The site on the ribonuclease P protein component from Pseudomonadota posed a mixed chemical problem: a small nonpolar patch lay among arginines and lysines, whose flexible, charged side chains are costly to strip of water. All structures and changes in binding described here were predicted, not measured.

Target: MPSAFPPAARLHRPSEYVSALKGRRVTRGAMFVVTQPREAPSGPARLGLVVPKRQAPLAVTRNAIKRVVREAFRLRRAELPPGDLVFRLVARPEPSSLTALKRRARAEADALLRRIAP

Starting binder, the first reference: SKARRAFLAELREFFRRFLRYAEENGVSASRLASFRRFHAEALRDPDPDLDQGLGLIVEAVEILDEIERRKRQ

Co-folded model of the target and the binder:
């Protein structure tokens, strides 16, 4: 199914990122940390992405990671608990082809989202 | 777009408040240099680097957490 990452599915305000980043629900992987807000959230799950230049200096790398995480999230959104999720790249990716990077990032994003889903 | 302009306005205000608060709580000028530089760039540029801005939000939250921890000890 060709679908854009709809505006309703993403965070739109810095305060939403701040709120989620201060949350107590933290799910850790090798590449990513996912944080969810502490307060009782409402509404369908939404995604915020933080892919810092410090961890991924090349724009092509950052865009590839973002695309992979967005797709993993999009496919699972209906089954995620309500509230915001912030995926953050926390480790510099091992040197590899872009294809290998995308496979690893997708595998971890899927694993983290399965752990978050009820 | 309207959503992007609203995001940028809030981002600028976040860093203004953060910088004031961090300075008031003794965070060194060297730790704040990147935040000041980005904030100044964001005030001048209608299309600042949002990957950099979001990365700085993460760092700012970490500094805020450090300040709060110090106040509890």
């Amino acid at each position: 199914m060709p679908s854009a990452f709809p505006p309703a599915a993403r965070l739109h305000r810095p305060s939403e990122y701040v709120s989620a980043l201060k949350g107590r629900r933290v799910t850790r992987g090798a590449m990513f940390v996912v944080t969810q807000p502490r307060e009782a959230p409402s509404g369908p799950a939404r995604l915020g992405l933080v892919v810092p230049k410090r961890q991924a200096p090349l724009a092509v790398t950052r865009n590839a990671i973002k695309r992979v995480v967005r797709e993993a999230f999009r496919l699972r959104r209906a089954e995620l608990p309500p509230g915001d999720l912030v995926f953050r790249l926390v480790a510099r990716p091992e040197p590899s082809s872009l294809t290998a990077l995308k496979r690893r990032a997708r595998a971890e994003a899927d694993a983290l989202l399965r752990r978050i889903a009820p | 777009s309207k959503a992007r302009r609203a995001f940028l306005a809030e981002l600028r205000e976040f860093f203004r408040r953060f910088l004031r608060y961090a300075e008031e709580n003794g965070v060194s000028a060297s730790r704040l240099a990147s935040f000041r530089r980005f904030h100044a760039e964001a005030l001048r540029d209608p299309d600042p680097d949002l990957d950099q801005g979001l990365g700085l939000i993460v760092e700012a939250v970490e500094i805020l957490d450090e300040i709060e921890r110090r106040k509890r000890q």

## Round 1: position 38

Leucine in place of Phe38 ranked higher and became the reference. Neither side chain, in the binder's second helix, kept contact with the target. In the binder's loop, Asp45 took over from Asp49 in pairing with target Lys53, Asp47 paired with target Arg62, and Asp49 settled against target Lys66. The benefit was presumably indirect.

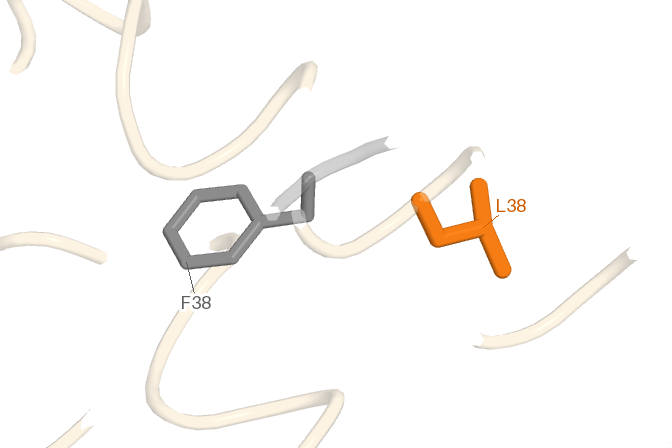
Leucine (orange) in place of binder Phe38 (gray), with no target residue (blue elsewhere) near enough to draw. Each close-up shows one of several predicted models, with close polar atoms joined by dashes; the text counts only contacts that most of the models share.

## Round 2: position 7

With leucine in place of Phe7, in the binder's first helix, predicted affinity fell sharply. The ring had covered target His12, Arg13 and Pro14, whereas leucine reached only Arg13, and the newly gained loop contacts disappeared. This stretch appeared to need a broad, flat side chain.

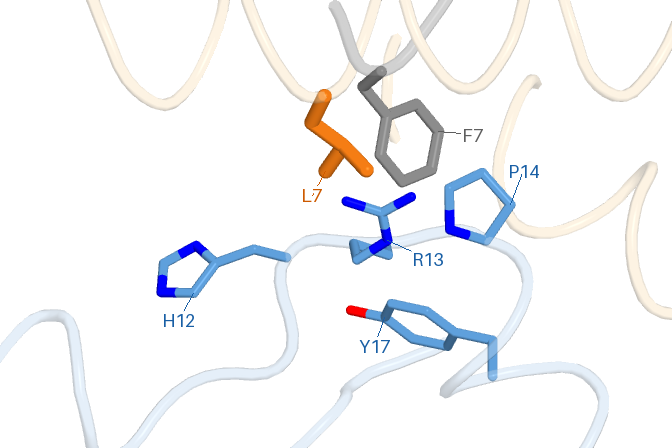
Leucine in place of binder Phe7, beside target His12, Arg13, Pro14 and Tyr17.

## Round 3: position 51

Tyrosine in place of Asp51, in the binder's third helix, gave a large predicted loss. Aspartate had formed salt bridges with target Arg62 and Lys66. Tyrosine lay against target Val51 and Lys66 in a shifted pose, suggesting that a neutral ring could not make up for the charge pairing.

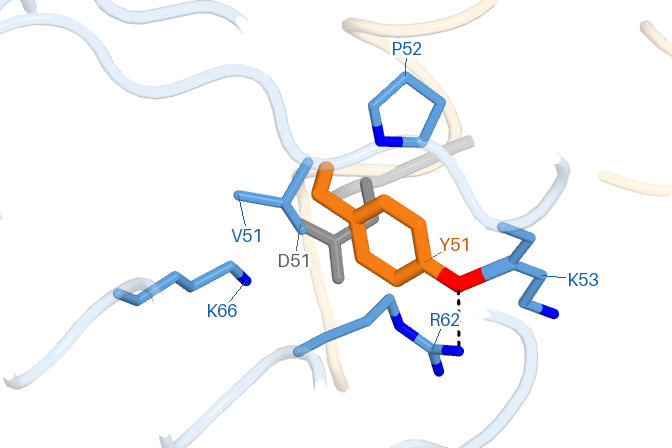
Tyrosine in place of binder Asp51, near target Val51, Arg62 and Lys66.

## Round 4: position 59

Aspartate in place of Glu59, in the binder's third helix, left predicted affinity about level. The shorter acid formed a salt bridge with target Arg54, where glutamate had lacked a lasting partner, and binder Glu62 paired with target Arg88. These contacts brought no evident benefit, and the substitution was not kept.

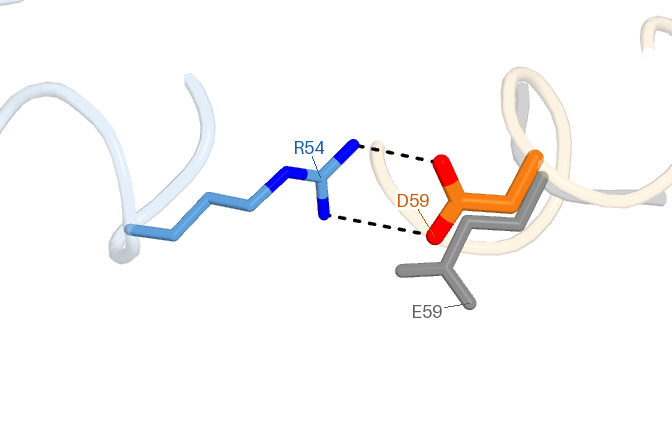
Aspartate in place of binder Glu59, with target Arg54.

## Round 5: positions 47, 49, 51 and 57

The binder received glutamate in place of Asp47, glutamine in place of Asp49, tryptophan in place of Asp51 and tyrosine in place of Ile57. It ranked far lower and could not be placed reliably on the target. The aspartates had paired with target Arg62, Lys66 and Arg70, while isoleucine had touched target Pro14, Tyr17 and Val18. Lost charge and added bulk were both plausible causes.

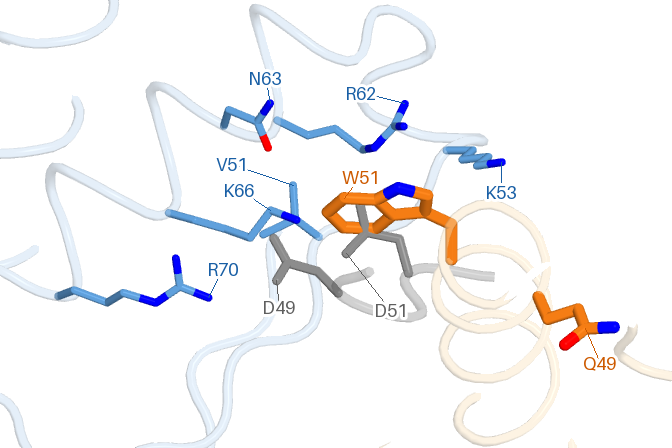
Tryptophan in place of binder Asp51 and glutamine in place of Asp49, overlaid on the earlier pose near target Arg62, Lys66 and Arg70.

## Round 6: positions 7, 51, 57 and 61

Leucine in place of both Phe7 and Asp51, phenylalanine in place of Ile57 and methionine in place of Val61 were together expected to reduce affinity greatly. No dependable pose emerged. Binder Ile57 and Val61 had covered the nonpolar patch around target Val18, but their replacements could not be judged, since the substitution at position 7 had already been damaging alone.

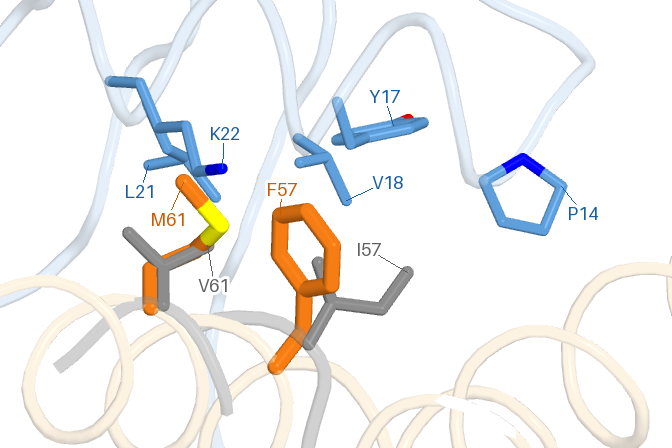
Phenylalanine in place of binder Ile57 and methionine in place of Val61, overlaid on the earlier pose near target Pro14, Val18 and Leu21.

## Round 7: position 62

Arginine in place of Glu62, in the binder's third helix, ranked about the same and was not adopted. Glutamate had only grazed target Arg88. Arginine put a like charge nearby, and the binder's loop lost some contact with target Arg62 and Lys66. The contacts did not explain this tolerance.

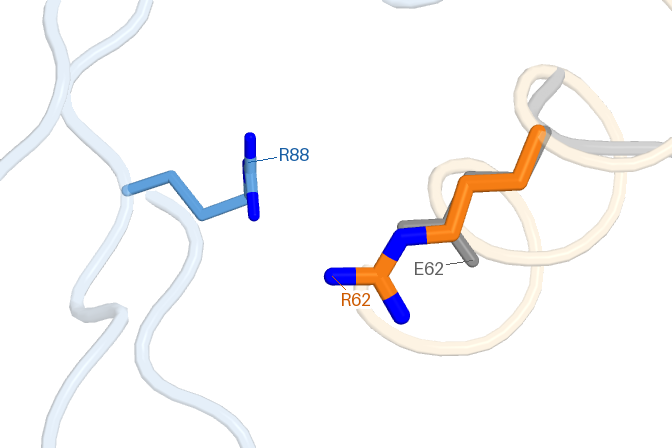
Arginine in place of binder Glu62, with target Arg88.

## Round 8: positions 18, 34, 35 and 62

With glutamine in place of Phe18, alanine in place of Ser34, isoleucine in place of Phe35 and arginine in place of Glu62, the binder's predicted affinity fell. None of the new side chains engaged the target steadily. Elsewhere, binder Leu11 left target Pro14, and binder Asp45 and Asp47 lost their salt bridges, although Asp49 gained one with target Lys53. Removing the phenylalanines may have disturbed the binder's own packing, but no variant isolated that effect.

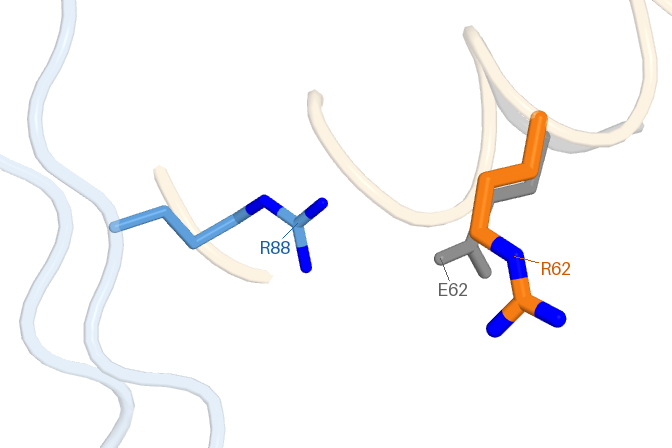
Arginine in place of binder Glu62 in the combined variant, with target Arg88.

## Round 9: positions 10, 51, 54 and 61

Lysine in place of Glu10, isoleucine in place of both Asp51 and Leu54, and alanine in place of Val61 produced a large predicted loss and an uncertain pose. The binder's acids had paired with target Arg13, Arg62 and Lys66, and its leucine and valine had rested on target Tyr17, Val50, Val18 and Leu21. Charge and shape changed together, so their effects were inseparable.

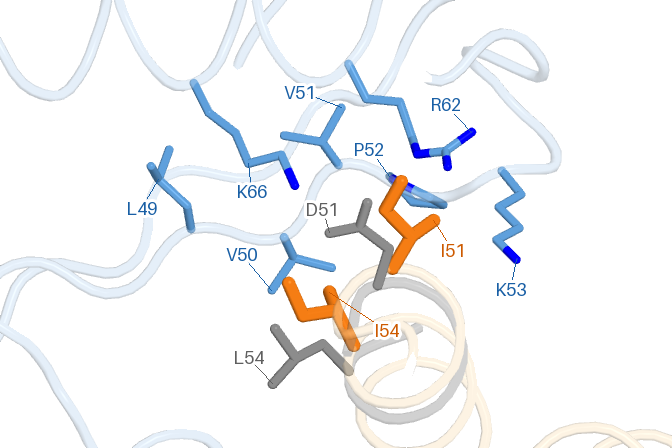
Isoleucine in place of binder Asp51 and Leu54, overlaid on the earlier pose near target Val50, Arg62 and Lys66.

## Round 10: position 10

Tyrosine in place of Glu10, in the binder's first helix, ranked far lower. Glutamate had lain along target Arg13 and Pro14, pairing with the arginine and hydrogen bonding to target Ser15. Losing that network probably mattered, though the new pose was too uncertain to show what tyrosine did.

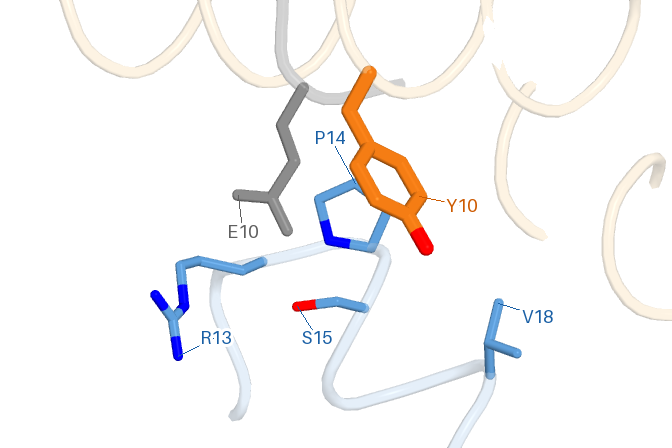
Tyrosine in place of binder Glu10, near target Arg13, Pro14 and Ser15.

## Round 11: positions 14, 58, 59 and 65

The binder received tyrosine in place of Phe14, serine in place of Val58, aspartate in place of Glu59 and lysine in place of Asp65. The modelled interface improved greatly, and this variant became the reference.

On the first helix, tyrosine preserved the ring contact with target Val18. On the third, serine exchanged valine's packing against target Leu21, Val50 and Arg88 for a hydrogen bond to Arg88. Previously unengaged positions joined in: aspartate paired with target Arg54, and lysine hydrogen bonded to the backbone of target Leu21. Binder Glu62 also paired with target Arg88, while binder Leu11, Leu54 and Ile57 lost some packing. The polar contacts seemingly outweighed those losses, but this round could credit no single substitution.

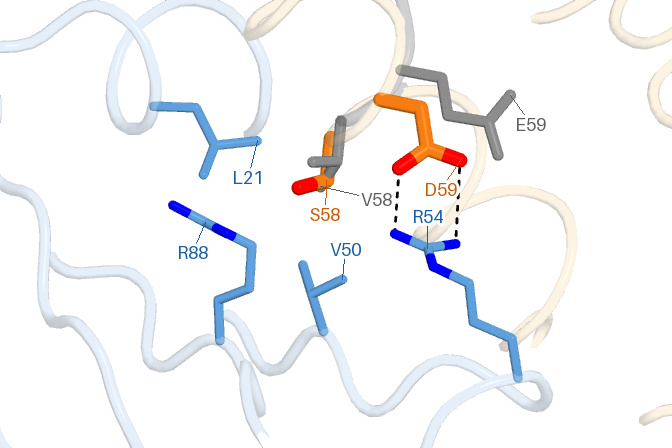
Serine in place of binder Val58 and aspartate in place of Glu59, with target Leu21, Val50, Arg54 and Arg88.

## Round 12: positions 7, 57, 58 and 62

Leucine in place of each of Phe7, Ile57 and Glu62, with aspartate in place of Ser58, made predicted affinity fall steeply. The binder's placement became unreliable. The original residues had contacted target His12 through Pro14, Val18 and Arg88. Given round 2, removing the aromatic ring was a likely contributor.

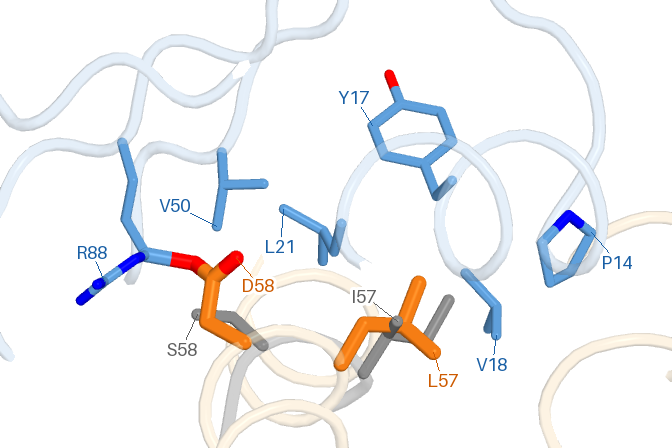
Leucine in place of binder Ile57 and aspartate in place of Ser58, overlaid on the earlier pose near target Pro14, Val18 and Arg88.

## Round 13: position 10

With lysine in place of binder Glu10, the modelled interface deteriorated severely. The salt bridge to target Arg13 and hydrogen bonds to the side chain and backbone of target Ser15 gave way to a glancing contact with target Pro14. As neutral tyrosine had also fared badly, the missing carboxylate was a likelier explanation than repulsion alone.

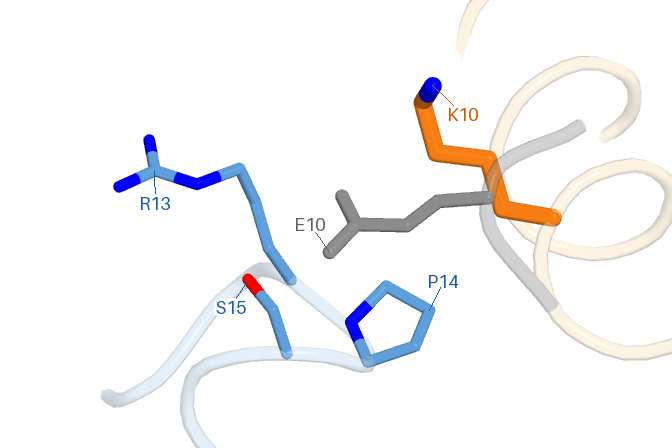
Lysine in place of binder Glu10, with target Arg13, Pro14 and Ser15.

## Round 14: position 51

Tyrosine in place of binder Asp51, tried on the newer reference, again ranked far lower. The salt bridges to target Arg62 and Lys66 vanished, and this time the ring found no stable partner, strengthening the case for an acid here.

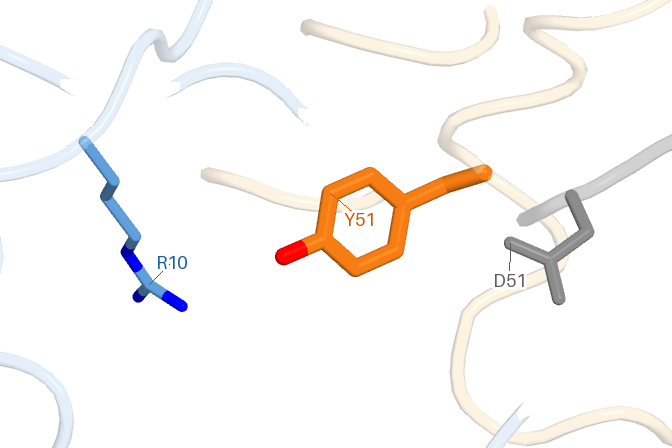
Tyrosine in place of binder Asp51, with the old binder overlaid on the new pose and target Arg10 drawn.

## Round 15: position 62

Alanine in place of binder Glu62 left predicted affinity essentially unchanged, and the reference stood. The salt bridge to target Arg88 was lost and appeared dispensable, perhaps because binder Ser58 also engaged that arginine.

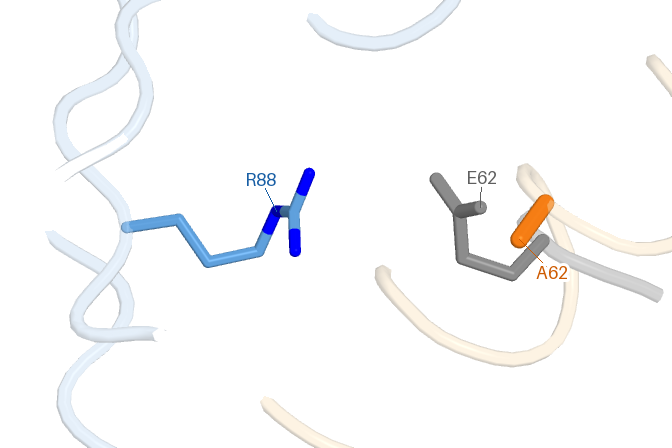
Alanine in place of binder Glu62, with target Arg88.

## Round 16: position 59

Glutamate in place of binder Asp59 gave a predicted loss. The longer acid only brushed target Arg54, where aspartate had formed a salt bridge. Binder Ser58 lost its hydrogen bond to target Arg88, and the loop's salt bridges rearranged, although some nonpolar packing returned. Aspartate thus helped here despite making no difference in round 4, suggesting that its value depended on the accompanying substitutions.

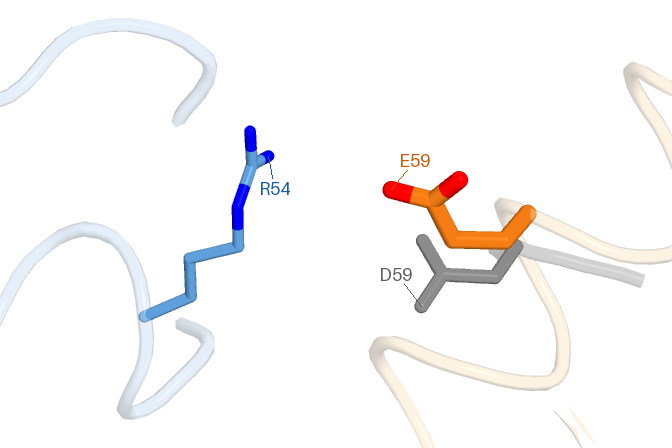
Glutamate in place of binder Asp59, with target Arg54.

## What the predictions favored

The best design came from round 11 and ranked far higher than the start, carrying Tyr14, Leu38, Ser58, Asp59 and Lys65.

Final binder: SKARRAFLAELREYFRRFLRYAEENGVSASRLASFRRLHAEALRDPDPDLDQGLGLISDAVEILKEIERRKRQ

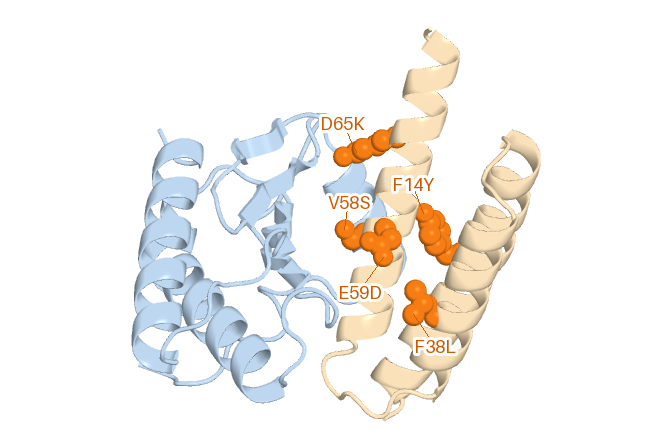
The final complex, with the target pale blue, the binder pale orange and side chains that differ from the start as orange spheres.

The predictions favored a binder that covered the nonpolar patch and set acids against the surrounding charges. The clearest preferences were an aromatic ring at binder position 7, over target His12 to Pro14; glutamate at 10, for target Arg13 and Ser15; and aspartate at 51, for target Arg62 and Lys66. A ring at binder position 14 and aliphatic side chains at 54, 57 and 61 covered the patch, though none was varied alone.

Leucine was preferred at binder position 38, away from the interface, and aspartate at 59 when accompanied by Tyr14, Ser58 and Lys65. Position 62 tolerated both alanine and arginine. The changes to avoid were trading the ring at 7 for leucine and removing the negative charge at 10 or 51.